A proline in a loop, set beside a helical surface of nonpolar side chains and lysines, is the landmark of this site. The target is a VapC family toxin of a type II toxin-antitoxin system, from a Nitrospirota bacterium, and the binder is a nanobody. Nothing here is measured in a lab: all structures and outcomes are computed.

Target sequence: MTETVFVDSFAWIAAINKSDDYHEISLKAIETFLKNGIKLITSNYVIIETINALSKAEFRKAVAEFVDKLEKSPSVEIITITDEIYNNAWMLYQQRMDKDWGITDCTSFEVMRIFNIKKAFTNDKHFEQAGYFLVLK

Starting binder: EVQLVESGGGLVQPGGSLRLSCAASDYTLSDYARGWYRQAPGKGREFVAAIFPGGNTRYADSVKGRFTISRDNSKNTVYLQMNSLRAEDTAVYYCAAFDETLFGPDYWGQGTQVTVSS

Computed backbone of the complex, before any changes:
Amino acid sequence: MTETVFVDSFAWIAAINKSDDYHEISLKAIETFLKNGIKLITSNYVIIETINALSKAEFRKAVAEFVDKLEKSPSVEIITITDEIYNNAWMLYQQRMDKDWGITDCTSFEVMRIFNIKKAFTNDKHFEQAGYFLVLK
Amino acid sequence: EVQLVESGGGLVQPGGSLRLSCAASDYTLSDYARGWYRQAPGKGREFVAAIFPGGNTRYADSVKGRFTISRDNSKNTVYLQMNSLRAEDTAVYYCAAFDETLFGPDYWGQGTQVTVSS
Repeated sequence: MTETVFVDSFAWIAAINKSDDYHEISLKAIETFLKNGIKLITSNYVIIETINALSKAEFRKAVAEFVDKLEKSPSVEIITITDEIYNNAWMLYQQRMDKDWGITDCTSFEVMRIFNIKKAFTNDKHFEQAGYFLVLK
Repeated sequence: EVQLVESGGGLVQPGGSLRLSCAASDYTLSDYARGWYRQAPGKGREFVAAIFPGGNTRYADSVKGRFTISRDNSKNTVYLQMNSLRAEDTAVYYCAAFDETLFGPDYWGQGTQVTVSS
């Protein structure tokens, strides 16, 4: 079966922004995943978050080209957050009054649950708190 | 400058076979993922198949079991063997190379027409 990794906005931002401290690490990790036949899963909410984080005009071309490549990539699947996924994520948000999890994180956790994904490509400790293994430490 | 040239397209009957070739004008291809995309009239460009530097392959669900991607590094050429062709396979087929990252195409060929018709 094809191994899968969920990719969070941290990793996409790092891959796009050449000045990011994690730029080279992120690109090398993606290359390694692809060479090993790993499928990358993300969501349209994560992509929106990535685009907004790089809103300055200087990133506009790089972001547009990168997202276009993602949409065409055979190795990346962008999950659309449906009303059902959102509502379940919102229920999780409401249940965990003890956590600092944003709604985007909660949608990501719901996607990971539905697709039985155990590994996240991010340094965001919220994913570890939710019981997922971080592949970028 | 990388140039990709497709060949092998043509007219074929349903159930027939074609083999597409994509020759690259440039350097070492062992470090590049290569792939095939197709575009039917009025539609966007659709992924068909890819072969990665490690030898792993990927296929669109619509072509699995019918199409095979392969490569010959000595000729800088990637092939798409298309068997059991159907009318819905009619499209312009483009080869691609992934130069900067391995998850999306950076370079495109000019395209070759494949028509599956009685």

Numbering runs sequentially along each chain, not by an antibody scheme. In the starting model, the binder's Phe47 and Phe98 rest on the target's Pro74. The binder's Phe103, in the CDR3 loop, lies among the target's Ile30, Leu34, Phe66, Leu70 and Val76. Each trial alters the baseline, meaning the best design so far.

## Trial 1: Position 99

Is D99K bad news for binding?

Result: Yes, predicted binding weakens. The binder's Asp99, in CDR3, has no stable contact to lose, yet the variant cannot be placed confidently. The contacts do not explain this, though a positive charge may suit the lysine-rich site poorly.

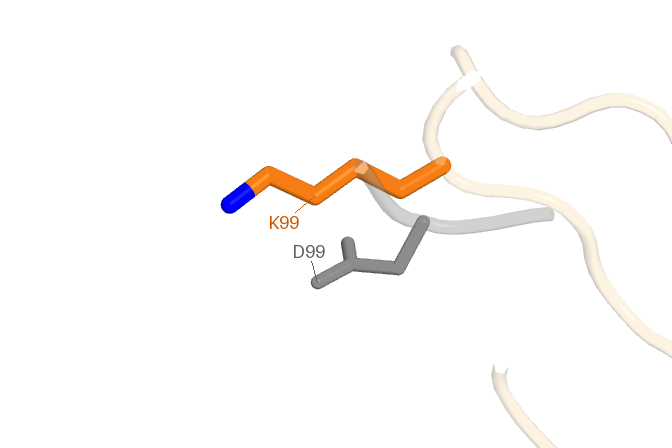
D99K on the earlier design's pose, with the old side chain gray and the new one orange; target residues, blue in close-ups, are too distant to appear. Each close-up shows one of several predicted models, with close polar atoms joined by dashes; the text follows the consensus of the predictions, so the two can differ.

## Trial 2: Position 52

How would binding shift with F52L?

Result: It would likely weaken. The binder's Phe52, in CDR2, leans on the target's Leu34, and with leucine the pose becomes uncertain. Leucine is still nonpolar, so the ring's reach or flat shape may be what matters.

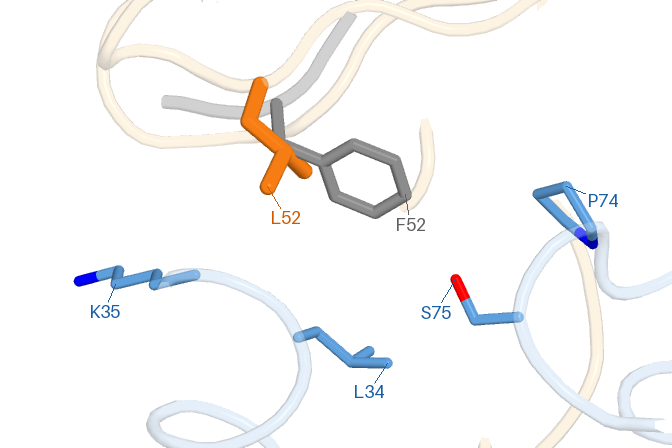
F52L on the earlier design's pose, near the target's Leu34, Lys35, Pro74 and Ser75.

## Trial 3: Positions 50, 52 and 105

Should the A50V/F52I/P105E variant bind worse than the baseline?

Result: Yes, it is predicted to bind worse, and no reliable pose emerges. The binder's Ala50 only grazes the target's Pro74, but its Phe52 and Pro105 rest on the target's Leu34 and Lys72. Losing the ring again may hurt, though these changes cannot be separated.

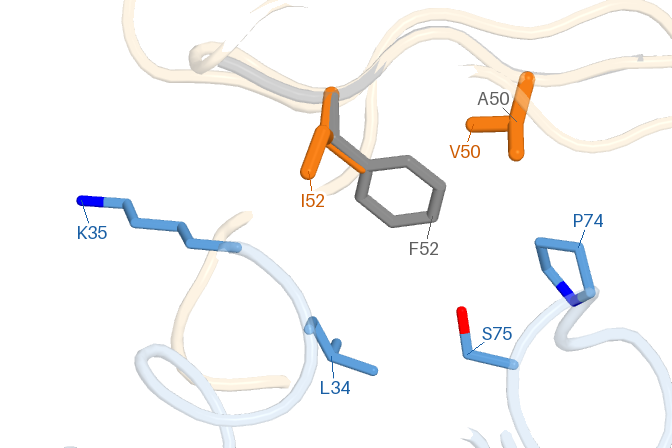
F52I and A50V on the earlier design's pose, near the target's Leu34, Lys35, Pro74 and Ser75.

## Trial 4: Position 103

Does F103L spell trouble for binding?

Result: No, predicted binding improves greatly, and this becomes the baseline. The binder's Leu103 keeps the ring's nonpolar partners and the backbone hydrogen bond to the target's Ser73, and also touches the target's Lys69. The binder's Asp99 now meets that lysine too, forming a salt bridge. A smaller, more flexible side chain plausibly settles better into this pocket.

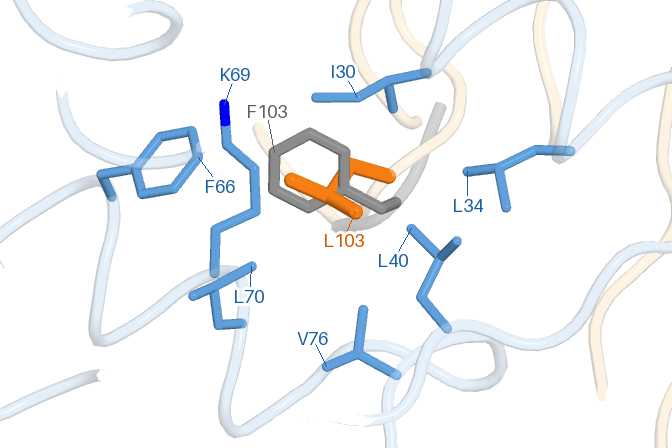
F103L among the target's Ile30, Leu34, Leu40, Phe66, Lys69, Leu70 and Val76.

## Trial 5: Positions 100, 103 and 104

What would E100K/L103I/G104K do to binding?

Result: It would likely weaken sharply. The pose shifts, and the binder's Ile103 meets the target's Ala15, Leu27 and Phe66, leaving most of the pocket. The binder's Lys100 merely brushes the target, while its Lys104 makes a backbone hydrogen bond with the target's Lys69. The binder's Phe47 and Arg58 let go of the target's Pro74. Isoleucine's shape or the added charge could be responsible.

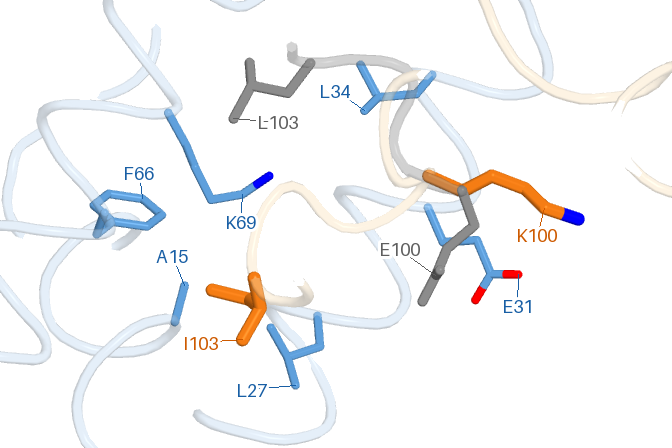
L103I and E100K, with the old binder laid onto the new pose, near the target's Ala15, Leu27, Glu31, Leu34, Phe66 and Lys69.

## Trial 6: Position 100

If we are choosing designs to keep, should E100S bind worse than the baseline?

Result: No, predicted binding is about the same, and the baseline stays. Glutamate and serine both just skim the target's Glu31, so this side chain seems to contribute little.

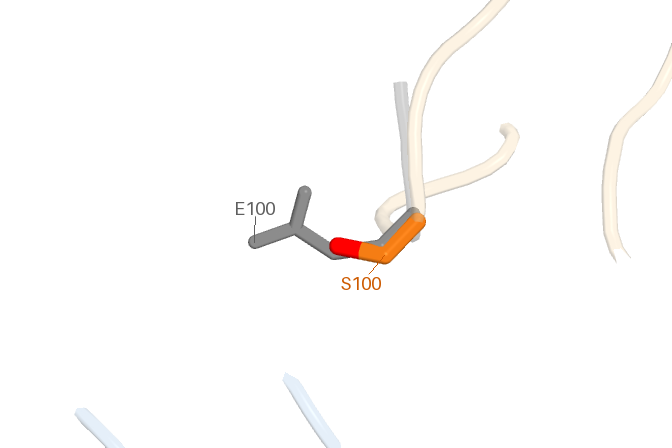
E100S, with no target residue near enough to draw.

## Trial 7: Positions 99, 103 and 106

Is D99E/L103H/D106Y bad news for binding?

Result: Yes, very bad news in the prediction, with no dependable pose. Polar histidine replaces the binder's pocket leucine, and both aspartates near the target's Lys69 are altered. Burying a polar ring would be costly, but that cause is not isolated.

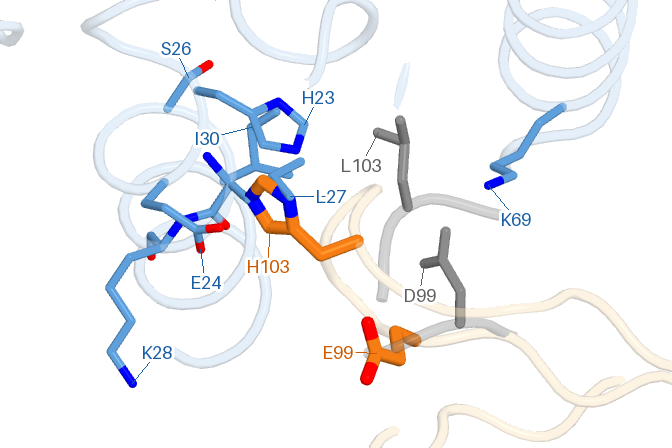
L103H and D99E on the earlier design's pose, near target residues including Leu27, Ile30 and Lys69.

## Trial 8: Positions 98, 104 and 106

How would binding respond to F98L/G104D/D106Y?

Result: It would probably fall steeply, and the pose is uncertain. The binder loses the Phe98 ring that lies on the target's Pro74. Its Gly104 and Asp106 hardly reach the target's Lys69, but glycine may allow a bend that CDR3 needs.

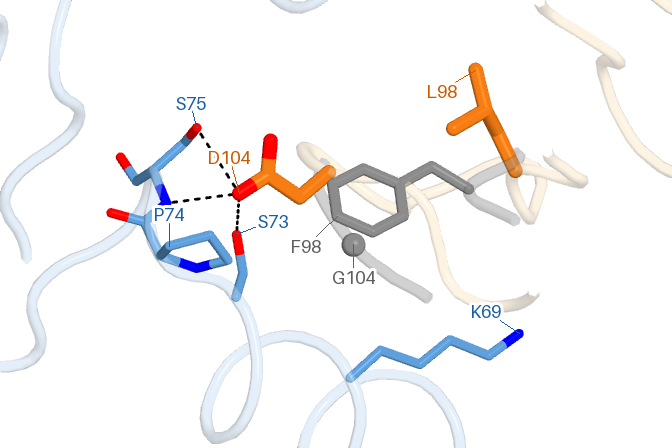
G104D and F98L near the target's Lys69, Ser73, Pro74 and Ser75.

## Trial 9: Positions 58, 99 and 104

Should R58N/D99Y/G104Y bind worse than the baseline?

Result: Yes, far worse by prediction, with no trustworthy placement. In the baseline, the binder's Arg58, in CDR2, lies against the target's Pro74 and Ser75 and hydrogen-bonds to both. Asparagine may be too short for that job, while the tyrosines remove a salt-bridging aspartate and a flexible glycine.

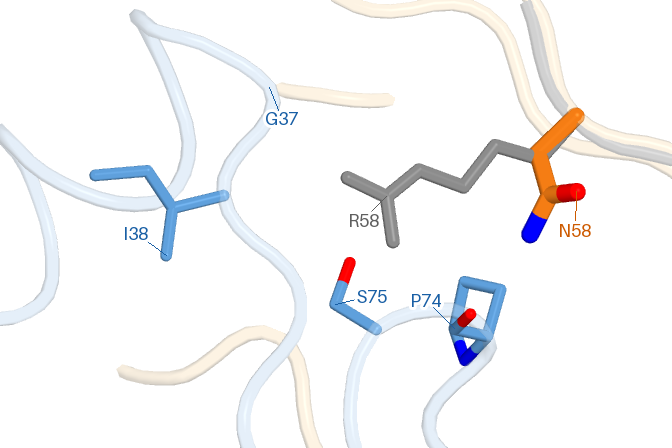
R58N on the earlier design's pose, near the target's Gly37, Ile38, Pro74 and Ser75.

## Trial 10: Positions 99, 101 and 102

Does D99E/T101K/L102R harm binding?

Result: Yes, the predicted harm is large, and the pose is unresolved. In the baseline, the binder's Thr101 touches the target's Leu27, and its Leu102 covers the target's Glu31, Leu34 and Lys35. Long, charged replacements may suit this partly nonpolar helix poorly. The lengthened acid at binder position 99 cannot be judged separately.

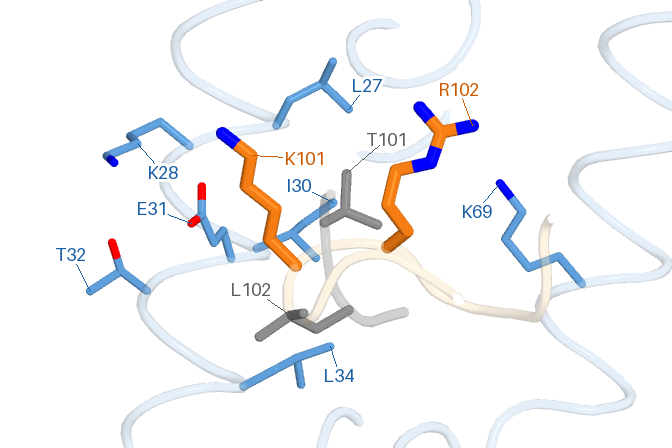
T101K and L102R on the earlier design's pose, near target residues including Leu27, Glu31 and Leu34.

## Trial 11: Positions 101, 104 and 106

Which way would binding move with T101V/G104N/D106N?

Result: It would likely drop a long way, with no confident pose. These mild-looking changes remove a hydroxyl beside the target's Leu27, and a glycine and a negative charge near its Lys69. The old contacts are too light to explain the loss; loop shape may matter.

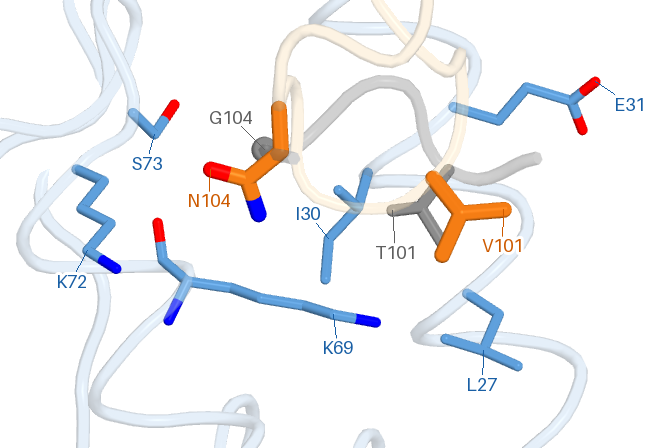
T101V and G104N near target residues including Leu27, Ile30, Lys69 and Ser73.

## Trial 12: Positions 34, 54 and 99

Would you expect R34M/G54P/D99E to bind worse than the baseline?

Result: No, it is predicted to bind better, and all these changes carry forward. The binder's new Pro54 and neighbouring Pro53 now rest on the target's Lys35, and its Thr101 reaches the target's Ile30. Binder position 34, in CDR1, has no lasting contact before or after. Glutamate at binder position 99 gives up the salt bridge to the target's Lys69, which the binder's Asp106 now supplies. Proline may stiffen CDR2 helpfully, but the credit belongs to the set.

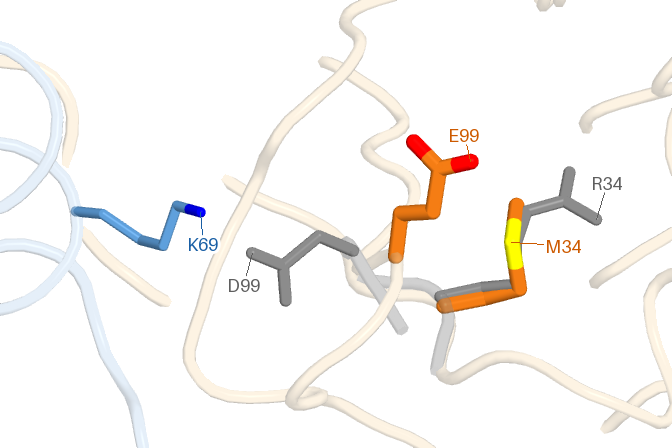
D99E and R34M, with the target's Lys69.

## Trial 13: Position 53

Is P53G bad news for binding?

Result: Yes, predicted binding weakens. Glycine loses the proline's contact with the target's Lys35, and the binder's Thr101 slips off the target's Leu27 and Ile30. That distant loss suggests the proline helps hold the binder in position.

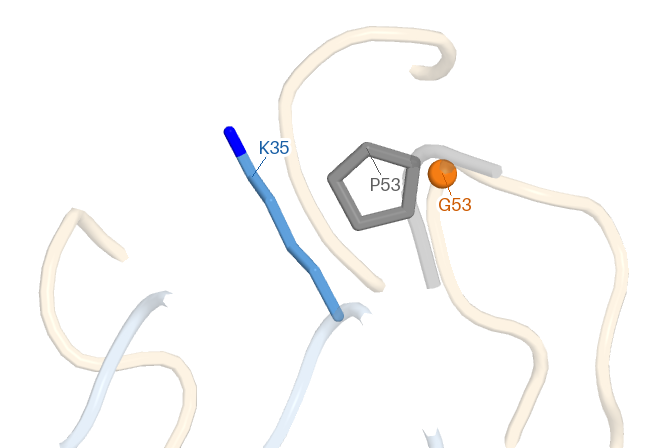
P53G beside the target's Lys35.

## Trial 14: Positions 100, 102 and 103

How would binding shift with E100L/L102G/L103P?

Result: It would likely weaken greatly, and no convincing pose remains. The binder's Glu100, now against the target's Leu27, is replaced along with both leucines flanking the target's Leu34. Glycine offers no side chain to pack, and proline constrains the backbone, so the nonpolar core probably suffers.

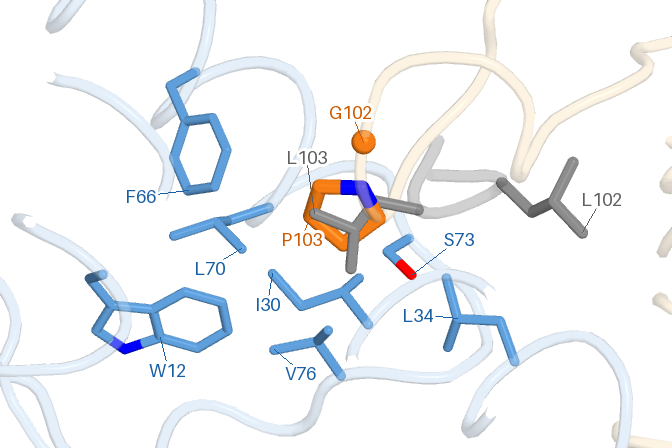
L103P and L102G near target residues including Ile30, Leu34, Phe66 and Leu70.

## Trial 15: Positions 50, 101 and 106

Should A50W/T101I/D106Q bind worse than the baseline?

Result: Yes, much worse in the prediction, and the placement is doubtful. Tryptophan may crowd the target's Pro74, which alanine only grazes. Isoleucine adds bulk by the target's Leu27 and Ile30, and glutamine cannot form the salt bridge to its Lys69. Any of these could contribute.

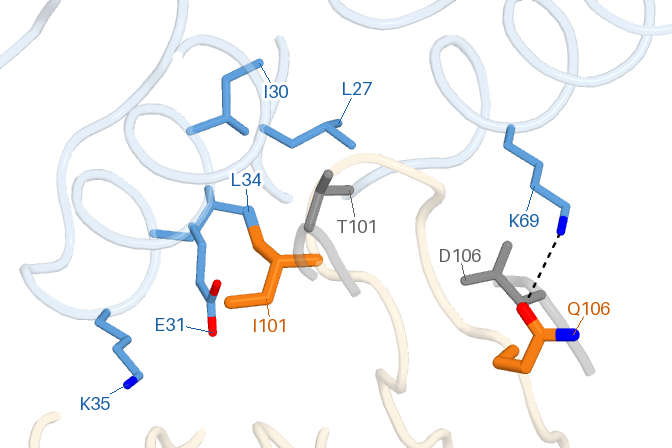
T101I and D106Q near target residues including Leu27, Ile30 and Lys69.

## Trial 16: Positions 54, 58 and 104

Does P54Q/R58E/G104I hurt binding?

Result: Yes, predicted binding falls sharply, without a reliable pose. The binder loses its proline on the target's Lys35 and its Gly104. It also loses Arg58, which hydrogen-bonds to the backbone of the target's Gly37. Glutamate cannot donate that bond, one possible cause among several.

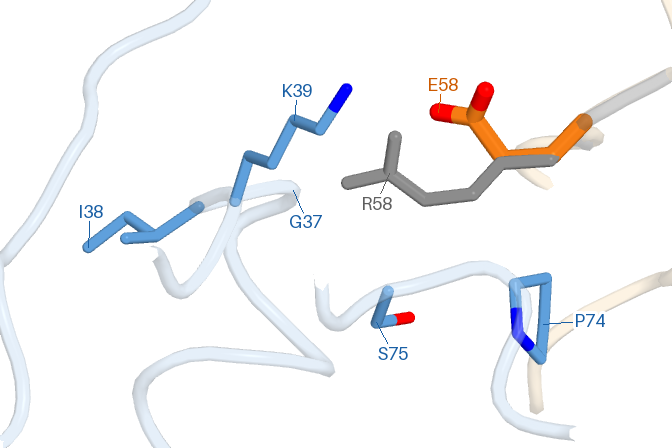
R58E on the earlier design's pose, near the target's Gly37, Ile38, Lys39, Pro74 and Ser75.

## Trial 17: Positions 31, 56 and 100

What happens to binding with D31T/N56Y/E100S?

Result: It probably strengthens, and this set joins the baseline. Where asparagine only brushes the surface, the binder's Tyr56 lies against the target's Leu34 and Gly37 and hydrogen-bonds to the Leu34 backbone. The binder's Phe52 gains the target's Pro74, while its Pro53, Ser100 and Leu102 shed some helix contacts. Binder position 31 has no steady contact either way, and E100S alone was neutral earlier, so tyrosine is the likeliest contributor, though it is not tested alone.

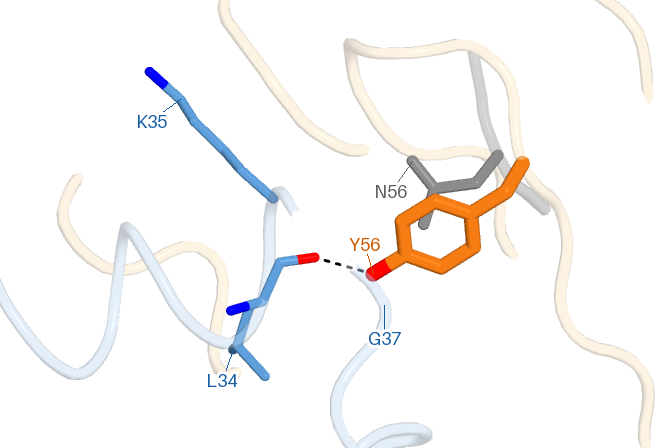
N56Y beside the target's Leu34, Lys35 and Gly37.

## Trial 18: Positions 54, 56 and 103

Should P54M/Y56L/L103V bind worse than the baseline?

Result: Yes, it is predicted to bind far worse. The binder's Met54 has no lasting contact, and its Leu56 loses the hydrogen bond and most of tyrosine's packing. Its Val103 keeps the target's Leu34, Leu70 and Ser73 but no longer reaches Ile30, Phe66 or Lys69. Valine seems too short, although the changes share the blame.

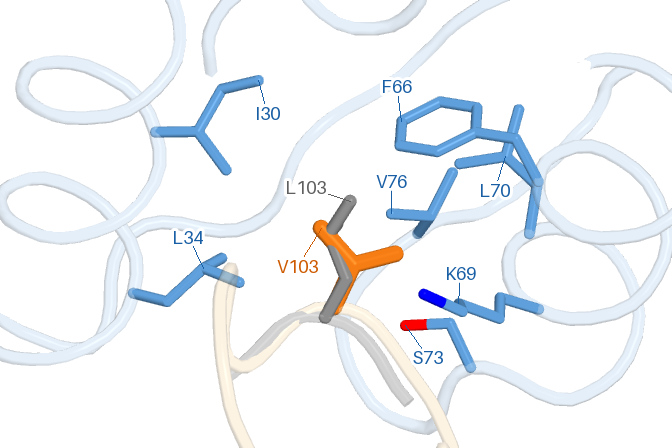
L103V among target residues including Ile30, Leu34, Phe66 and Leu70.

The best design overall comes from trial 17 and carries D31T/R34M/G54P/N56Y/D99E/E100S/F103L. Its modelled interface is confident, and it is predicted to bind far better than the start.

Final binder: EVQLVESGGGLVQPGGSLRLSCAASDYTLSTYAMGWYRQAPGKGREFVAAIFPPGYTRYADSVKGRFTISRDNSKNTVYLQMNSLRAEDTAVYYCAAFESTLLGPDYWGQGTQVTVSS

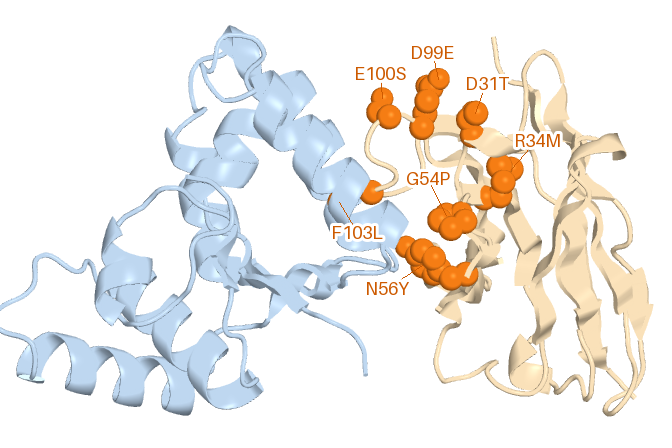
The final complex, with the target pale blue, the binder pale orange and the changed side chains as orange spheres.

Against this target, the predictions favor leucine at binder position 103, filling the pocket of the target's Ile30, Leu34, Phe66 and Leu70. Beside it, the binder's Thr101 and Leu102 cover the neighbouring helix. The favored design surrounds the target's Pro74 with phenylalanines at binder positions 47, 52 and 98, and uses the binder's Tyr56 and Arg58 to hydrogen-bond to exposed target backbone. It also keeps the binder's Pro53, its Asp106 opposite the target's Lys69, and its Tyr37, Pro105 and Trp108 around the target's Lys72.

Single changes argue against lysine at binder position 99, leucine at 52 and glycine at 53. Combined changes suggest, less certainly, avoiding added positive charge in CDR3, replacements for the binder's Gly104, Arg58 or Asp106, and shorter, polar or beta-branched side chains at position 103.